# Questions and answers on a small binder for a DUF4304 domain

## The starting design and how it sits

Q: What is the target, and what is the binder?

A: The target is a DUF4304 domain-containing protein from the Terrabacteria group. The binder is a single chain of 65 residues. Every structure and every binding outcome described here comes from a structure prediction model, not from a measurement at the bench.

Target sequence: MIGSPEVNKIIRKILSPVLRGNGFDKVKTRNNWADRDPCIWVLNIRAVKPHSFPSVSVSVWLGIYYKFISPDIPGRLLVDTDKDGKLIPKEWMCHIRNHLVLAELDQSKYTKSLRSSAEANRNDIWWIEPDGSNLEDVIHDIKIAFFNSRNSVV

Starting design: KMKIPFNLDGKEYEVTEDAINAFNVDQAGKENPTIEARLVTGSDDEDDEDAEEIEIPLDEVLELI

Co-folded model of the target and the binder:
Amino acid sequence: MIGSPEVNKIIRKILSPVLRGNGFDKVKTRNNWADRDPCIWVLNIRAVKPHSFPSVSVSVWLGIYYKFISPDIPGRLLVDTDKDGKLIPKEWMCHIRNHLVLAELDQSKYTKSLRSSAEANRNDIWWIEPDGSNLEDVIHDIKIAFFNSRNSVV
Amino acid sequence: KMKIPFNLDGKEYEVTEDAINAFNVDQAGKENPTIEARLVTGSDDEDDEDAEEIEIPLDEVLELI
Repeated sequence: MIGSPEVNKIIRKILSPVLRGNGFDKVKTRNNWADRDPCIWVLNIRAVKPHSFPSVSVSVWLGIYYKFISPDIPGRLLVDTDKDGKLIPKEWMCHIRNHLVLAELDQSKYTKSLRSSAEANRNDIWWIEPDGSNLEDVIHDIKIAFFNSRNSVV
Repeated sequence: KMKIPFNLDGKEYEVTEDAINAFNVDQAGKENPTIEARLVTGSDDEDDEDAEEIEIPLDEVLELI
């Protein structure tokens, strides 16, 4: 049975290079930043296992942080900077926050282990088989979803 | 940095300060809120990709601490 570390390993193998080739200048598996002055794009790839369920869930959010606007979160929180002084906001600090939509809306085509039919109908979460057998199919769908979202961001 | 450790199923997990901050933005005020925890590995890097990450109902964490 696989957990989030195994999922993250395949994300680094397949998706992280795509992000580097598409303007993301700081790529760390879960959080990925593209500096597009006067904004920073934050792609957050959240791989977590719900307690008492054997499958890892993956959700992906694209945040847009406007450098000239204060964070919406009350003033005690400072946006972190990396060693070069570049801002690295968390996705939840972003002024615009949107989830990626599944490219294949019928995920039963590549995922058989779903929590319920309601979860199968969600368009904002990918489910990984407990044995990881569909992992590359899911990551491929996330890649397509990324390109779909990139084309629609204002 | 503030961390809240707990034991679940014979493993030590922790709720990090970042997980608390994200919870306050996204989960606080919901019915049946959940929070993220990661398996304790001895690393302070919240982006540590070798740490197992789980999502757990807040009420269950409170019963374990």

Q: How does the starting design sit on the target?

A: Its strand 4 pairs with a target strand, with binder Glu53 and Glu55 bonding backbone to backbone with target Lys49. Helix 1 lays Asn21, Ala22 and Val25 against target Trp92, while Asp18 and Asp26 face target Lys90 and Arg97. Much of the remaining contact is acid against base: binder Glu36 meets target Arg30 and Arg46, Asp47 meets Lys28, and Glu49 meets Arg12. This design is the first template, and each trial below is compared with the template of its moment.

## Helix 1 and the start of strand 4

Q: Trial 1 changes binder Asn24, on helix 1 with no steady target contact, and Glu52, on strand 4 against target Pro5. Would you be able to tell me whether Asn24Phe/Glu52Tyr damages the interface between this binder and the target?

A: No, it is predicted to benefit binding, and it becomes the template. Tyr52 now lies against target Gly3 and Pro5, while Phe24 still has no steady contact. Binder Glu46 gains a salt bridge with target Arg30, though Asp47 loses its own with Lys28. A likely reason is the larger aromatic surface offered to Pro5, but the changes came together.

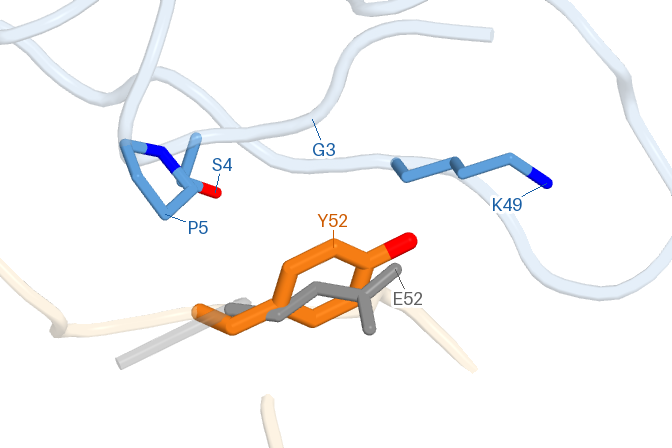
Close-up of Glu52Tyr, with the old side chain in gray, the new one in orange, and target Gly3, Ser4, Pro5 and Lys49 in blue. These views use one predicted model apiece and draw its polar contacts as dashes; some don't hold up in repeat predictions, and the text doesn't count them.

Q: Trial 2 alters Asn21, which packs on target Leu77 and Trp92, Glu49, which grazes Pro5 and Arg12, and Tyr52, which rests on Gly3 and Pro5. Claim: the Asn21Leu/Glu49Ala/Tyr52Glu variant is a better binder than the template. Agree or disagree?

A: Disagree; it is predicted to bind far worse, and the template stays. The model finds no placement it trusts, so no new contacts can be read. Nothing here shows which change is responsible.

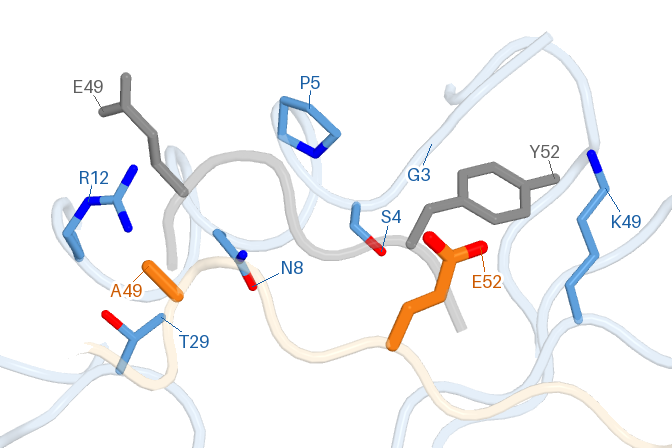
Close-up of Tyr52Glu and Glu49Ala, with target Gly3, Ser4, Pro5, Asn8, Arg12, Thr29 and Lys49.

Q: In trial 3, Asp18 on helix 1 starts in a salt bridge with target Lys90, and Asp50, in the loop before strand 4, lightly touches Pro5. Does Asp18Phe/Asp50Ile make this binder a better binder?

A: No, a much worse one by prediction, and the template is kept. The binding pose is no longer predicted with confidence. Both changes remove a negative charge, and losing the one opposite Lys90 probably hurts, though the pair cannot be separated.

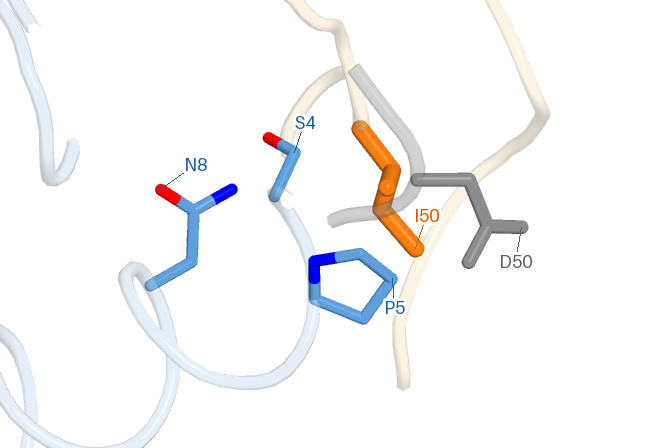
Close-up of Asp50Ile, with target Ser4, Pro5 and Asn8.

Q: Trial 4 takes Ala22, packed on target Trp92, and Ile56, a strand 4 residue packed on target His51. Does the Ala22Lys/Ile56Thr variant represent an improvement in binding to the target?

A: No, a predicted regression, so the template does not move. Lys22 still packs on Trp92 but brings its positive charge near target Arg46, and Thr56 makes only slight contact with His51. Binder Glu36 also loses its salt bridge with Arg30. Repulsion between like charges is a plausible contributor, alongside the smaller side chain at 56.

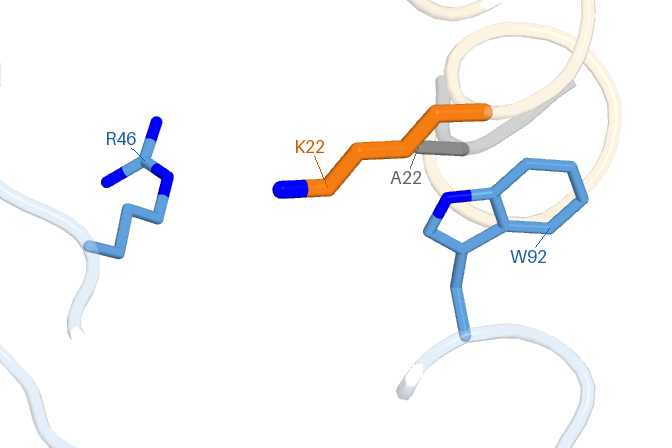
Close-up of Ala22Lys, with target Arg46 and Trp92.

## The acidic loop and its neighboring strands

Q: Trial 5 concerns Asp9, a loop residue just brushing target His51, and Glu46, a loop residue that forms salt bridges with Arg30 and Lys90 and hydrogen-bonds to Asn31. What is the net effect on binding when the template is altered to give the Asp9Asn/Glu46Met variant?

A: A large net loss in predicted binding; the template stands. No reliable pose emerges. Methionine cannot supply the charge that Glu46 offers to Arg30 and Lys90, which probably matters, but Asp9Asn removes a charge as well.

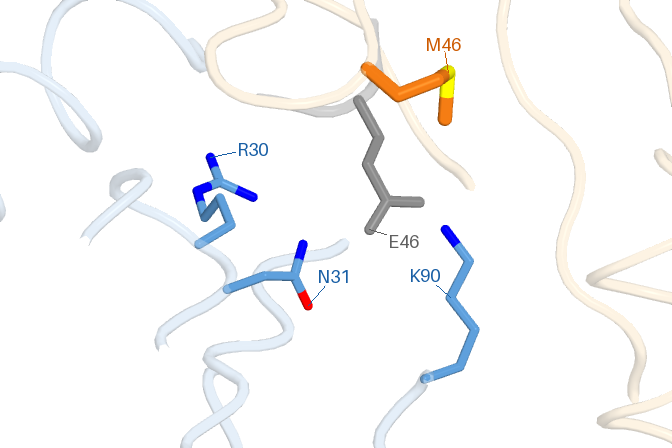
Close-up of Glu46Met, with target Arg30, Asn31 and Lys90.

Q: In trial 6, Glu53 on strand 4 pairs with target Lys49 through its backbone, forms a salt bridge with Arg30 and packs on Val48. Glu60, on helix 2, hydrogen-bonds to His51. What verdict would you give Glu53Asp/Glu60Phe for binding the target?

A: Unfavorable; predicted binding goes down, and the template remains. Asp53 keeps the strand pairing and a hydrogen bond to target Ser4, but not the salt bridge with Arg30 or the packing on Val48. Phe60 packs on His51 instead of hydrogen-bonding to it. The shorter acid at 53 probably reaches less of the target, though Phe60 may share the blame.

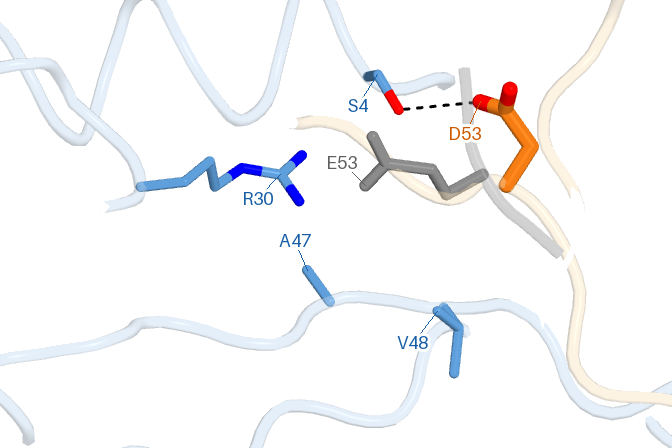
Close-up of Glu53Asp, with target Ser4, Arg30, Ala47 and Val48.

Q: Trial 7 returns to Asp9, still only brushing His51, and adds Glu36, a strand 3 residue in salt bridges with target Arg30 and Arg46 and packed on Val48. Would you be able to tell me whether Asp9Glu/Glu36Ile damages the interface between this binder and the target?

A: Yes, binding is predicted to suffer, and the template is unchanged. Ile36 still packs on Val48 but cannot pair with either arginine, and Glu46 loses its contacts with Arg30 and Asn31. Glu53 picks up a salt bridge with Arg46, which evidently does not make up the difference. The missing charge at 36 is the likeliest reason.

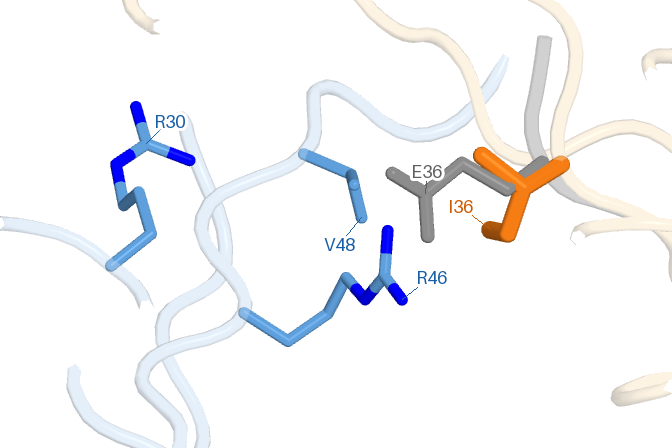
Close-up of Glu36Ile, with target Arg30, Arg46 and Val48.

Q: In trial 8, Glu46 holds target Arg30, Asn31 and Lys90. Asp47 packs on Lys28 and Arg30, and its side chain hydrogen-bonds to Asn31 and to the backbone of Thr29, Arg30 and Asn31. Tyr52 rests on Gly3 and Pro5. Claim: the Glu46Val/Asp47Ser/Tyr52Phe variant is a better binder than the template. Agree or disagree?

A: Disagree; the prediction is far worse binding, and the template holds its place. The model cannot settle the complex. Two acids disappear from a loop that faces basic residues, a probable cause, although the part played by Phe52 is unknown.

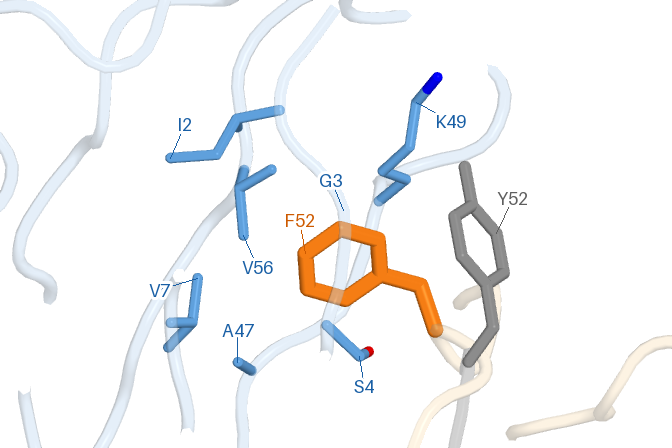
Close-up of Tyr52Phe, with target Ile2, Gly3, Ser4, Val7, Ala47, Lys49 and Val56.

## Aromatic and strand-pairing positions

Q: Trial 9 changes Val25, packed on target Trp92 from helix 1, and Ala51, a loop residue close to Ser4, Pro5 and Asn8. Does Val25Phe/Ala51Phe make this binder a better binder?

A: No, it is predicted to be a far worse one, and the template carries on. Phe25 still packs on Trp92, and the backbone of Phe51 hydrogen-bonds to Ser4, yet the whole binder shifts. Glu36 and Glu46 both lose their salt bridges with Arg30. Bulky rings may not fit in these close-packed spots, but either one could be behind the shift.

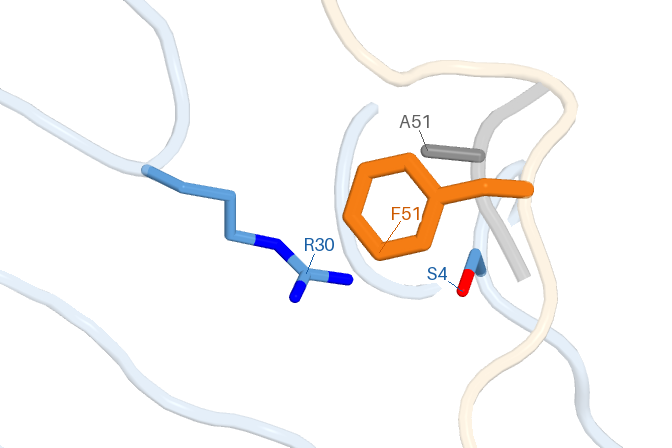
Close-up of Ala51Phe, with target Ser4 and Arg30.

Q: In trial 10, Ile54 on strand 4 sits lightly near target Val48 and Lys49. Its neighbor Glu55 forms a salt bridge with Arg46 and pairs through its backbone with Lys49 and His51. Does the Ile54Met/Glu55Asn variant represent an improvement in binding to the target?

A: No, a large predicted regression; the template is retained. There is no dependable pose to inspect. Asparagine carries no charge to offer Arg46, a likely handicap, while the effect of Met54 remains open.

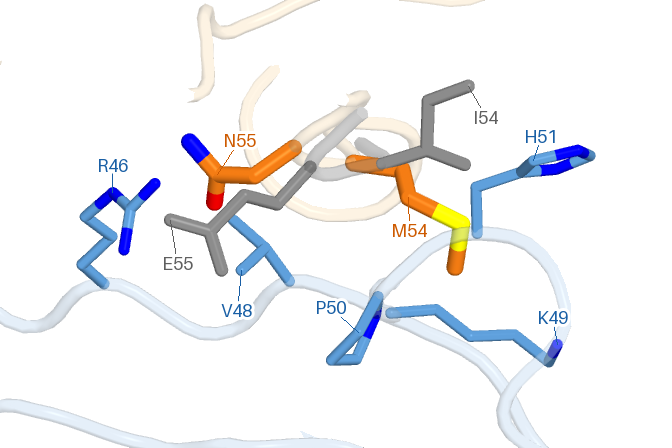
Close-up of Glu55Asn and Ile54Met, laid onto the earlier design's pose, with target Arg46, Val48, Lys49, Pro50 and His51.

Q: Trial 11 starts from Glu49, lightly touching Pro5 and Arg12, Tyr52, resting on Gly3 and Pro5, and Glu53, which holds Arg30 by a salt bridge, packs on Val48 and pairs with Lys49. What is the net effect on binding when the template is altered to give the Glu49Ala/Tyr52Glu/Glu53Tyr variant?

A: A net gain in predicted binding, and this variant becomes the template. Tyr53 packs on both Arg30 and Val48 while keeping the strand pairing. Glu52 still packs on Pro5, and Ala49 touches as lightly as before. The broad aromatic side chain at 53 plausibly outweighs the lost salt bridge, though it did not act alone.

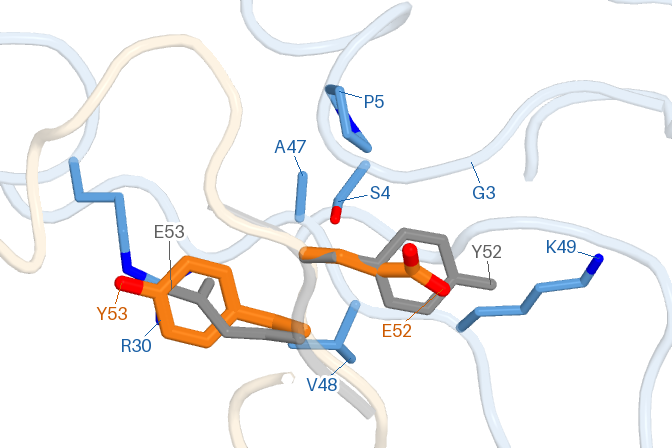
Close-up of Glu53Tyr and Tyr52Glu, with target Gly3, Ser4, Pro5, Arg30, Ala47, Val48 and Lys49.

## Position 53 and the acids around it

Q: Trial 12 involves Glu46, bonded to target Asn31 and Lys90, Ala49, lightly touching Pro5 and Arg12, and Tyr53, packed on Arg30 and Val48. What verdict would you give Glu46Tyr/Ala49Asp/Tyr53Glu for binding the target?

A: Unfavorable; predicted binding drops sharply, and the template stays put. Tyr46 has no steady contact, and Glu53 keeps Val48 but not Arg30. The backbone of Asp49 gains a hydrogen bond to Asn8. Losing the charge near Lys90 and the ring over Arg30 may both count.

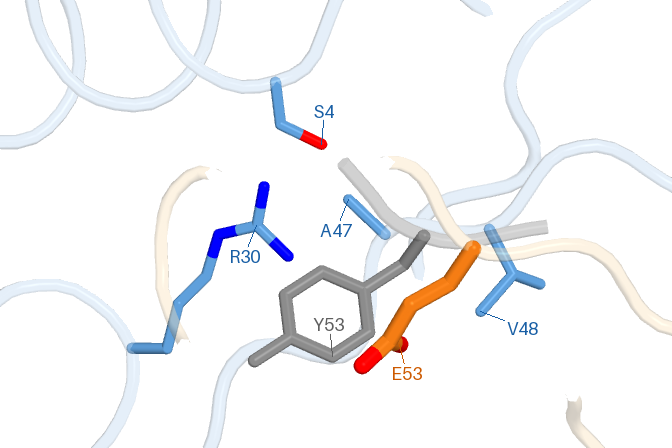
Close-up of Tyr53Glu, with target Ser4, Arg30, Ala47 and Val48.

Q: In trial 13, Tyr53 again starts on Arg30 and Val48, and Glu60 hydrogen-bonds to target His51. Would you be able to tell me whether Tyr53Val/Glu60Ala damages the interface between this binder and the target?

A: Yes, predicted binding suffers badly, and the template is not replaced. Val53 packs on Val48 alone, Ala60 has no steady contact, and the binder shifts. Glu36 loses Arg30, and Glu46 loses Asn31 and Lys90. Valine is probably too small to cover Arg30 as tyrosine does, but Ala60 may contribute too.

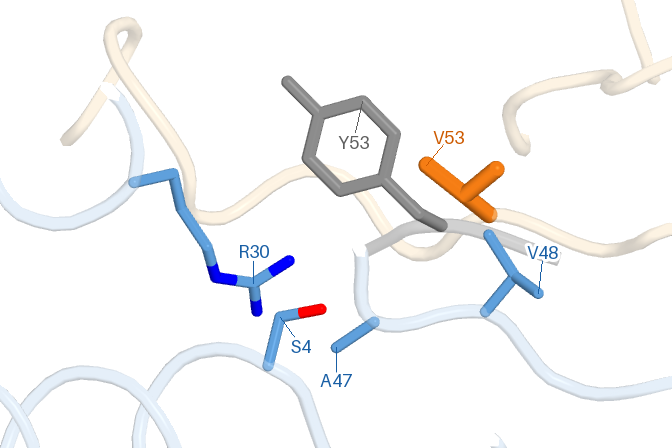
Close-up of Tyr53Val, with target Ser4, Arg30, Ala47 and Val48.

Q: Trial 14 pairs Glu46, which holds Asn31 and Lys90, with Tyr53, which covers Arg30 and Val48. Claim: the Glu46Asp/Tyr53Glu variant is a better binder than the template. Agree or disagree?

A: Disagree; it is predicted to bind worse, and the template survives. Asp46 makes no steady contact, and Glu53 packs on Val48 without Arg30. Aspartate keeps the charge but is shorter, so it probably falls short of Lys90. The loss at 53 is mixed in with this.

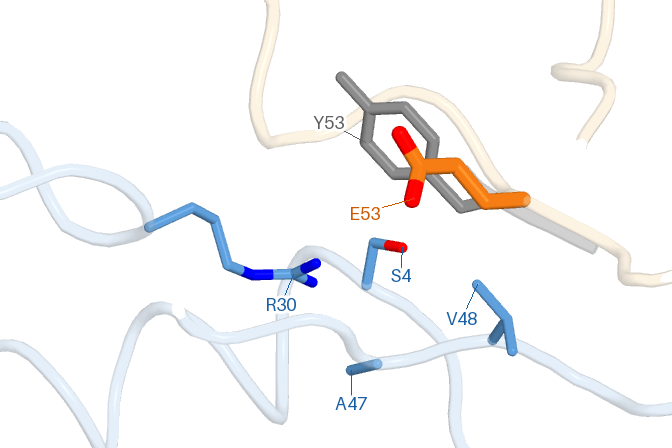
Close-up of Tyr53Glu, with target Ser4, Arg30, Ala47 and Val48.

Q: For trial 15, Asp9 brushes His51, and Glu36 forms a salt bridge with Arg30 and packs on Val48. Does Asp9Asn/Glu36Leu make this binder a better binder?

A: No, a far worse one is predicted, and the template continues. Leu36 packs on Arg46 and Val48 but has no charge to pair with Arg30, the likely weakness. Asn9 has no steady contact, and its share is unclear.

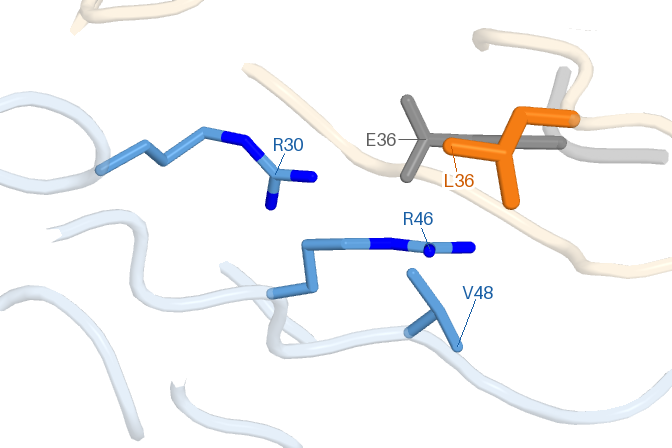
Close-up of Glu36Leu, with target Arg30, Arg46 and Val48.

Q: Trial 16 changes Glu36, paired with Arg30, Ala49, near Pro5 and Arg12, and Tyr53, on Arg30 and Val48. Does the Glu36Met/Ala49Leu/Tyr53Glu variant represent an improvement in binding to the target?

A: No, a severe regression is predicted, and the template is kept. The model offers no trustworthy pose. Methionine removes the acid that faces Arg30, a probable factor among several.

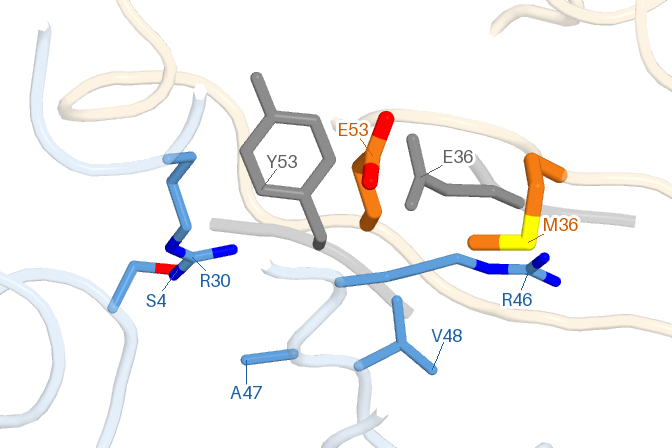
Close-up of Tyr53Glu and Glu36Met, with target Ser4, Arg30, Arg46, Ala47 and Val48.

## Away from the contact surface, and back to strand 4

Q: Trial 17 changes Val40 and Ser43, loop residues with no steady target contact. What is the net effect on binding when the template is altered to give the Val40Pro/Ser43Asp variant?

A: A net gain in predicted binding, and the variant becomes the template. Neither new residue touches the target steadily. Nearby, Asp45 gains a salt bridge with Lys28, and the backbone of Ala49 hydrogen-bonds to Asn8, while Glu46 loses Asn31. An extra negative charge may suit this basic target, but the contacts do not fully explain the gain.

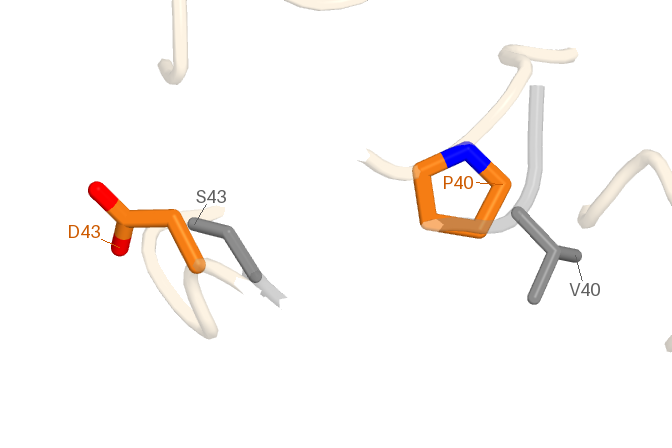
Close-up of Val40Pro and Ser43Asp, with no target residue close enough to be drawn.

Q: In trial 18, Asp9 brushes His51, Tyr53 packs on Arg30 and Val48, and Glu55 holds Arg46 by a salt bridge while pairing with Lys49 and His51. What verdict would you give Asp9Phe/Tyr53Phe/Glu55Gln for binding the target?

A: Unfavorable; predicted binding goes down, and the template stays. Phe53 keeps its packing and Gln55 its strand pairing, but Gln55 has no charge for Arg46. That loss is the likeliest reason, though Phe9, which makes no steady contact, also came along.

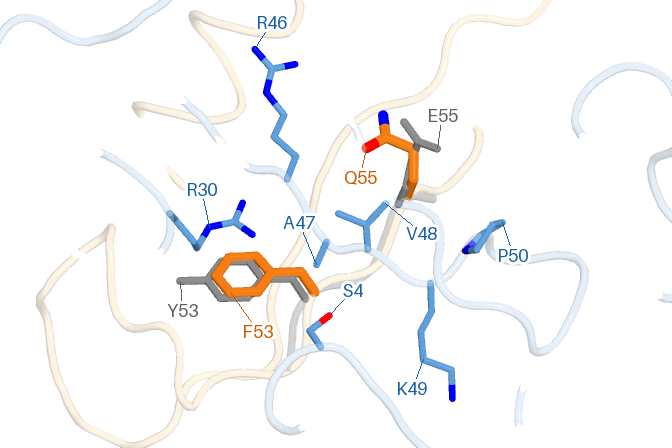
Close-up of Tyr53Phe and Glu55Gln, with target Ser4, Arg30, Arg46, Ala47, Val48, Lys49 and Pro50.

## The final design

Q: Which design is the overall best?

A: It is the variant from trial 17, predicted to bind far better than the starting design. It differs from the start by Asn24Phe, Val40Pro, Ser43Asp, Glu49Ala and Glu53Tyr; position 52 is glutamate again.

Final design: KMKIPFNLDGKEYEVTEDAINAFFVDQAGKENPTIEARLPTGDDDEDDADAEYIEIPLDEVLELI

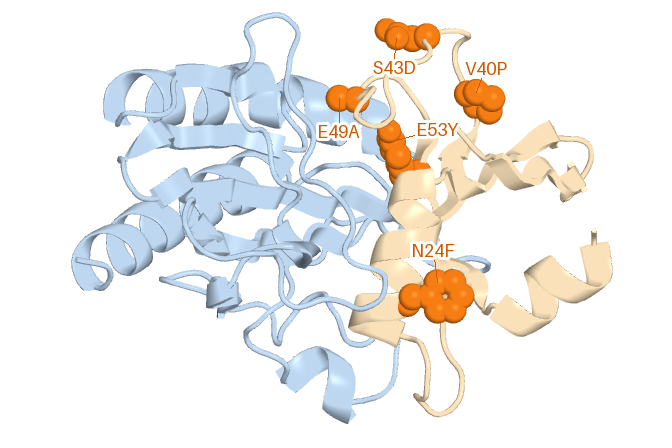
The whole final complex, with the target in pale blue, the binder in pale orange, and the side chains that differ from the start as orange spheres.

## What this target wants from a binder

Q: Which positions carry the interface, and what does each need?

A: The predictions favor acids facing the target's basic patch. Glu36 answers Arg30 and Arg46, and Glu55 answers Arg46; every uncharged replacement tried at either position belongs to a losing variant. Glu46 is also best left alone on this evidence, although the final design shows no steady contact for it and Asp47 reaches Asn31 and Lys90 instead.

At position 53, tyrosine looks best: it packs on Arg30 and Val48 while the backbone pairs with Lys49. On helix 1, the predictions favor keeping Asn21, Ala22 and Val25 against Trp92, and Asp18 near Lys90. Toward His51, they favor Ile56 and Glu60.

Q: What is best avoided, and what stays uncertain?

A: The predictions speak against trading the acids at 36 and 55 for neutral side chains, adding positive charge near Arg46, and placing phenylalanine at both 25 and 51. Position 52 is less clear, since tyrosine and glutamate each appear in a winning variant. Ala49 and Glu52 fail alongside Leu21 but succeed alongside Tyr53, which casts suspicion on Leu21 without proving it. Every trial combined changes, so these lessons are leanings, not isolated effects.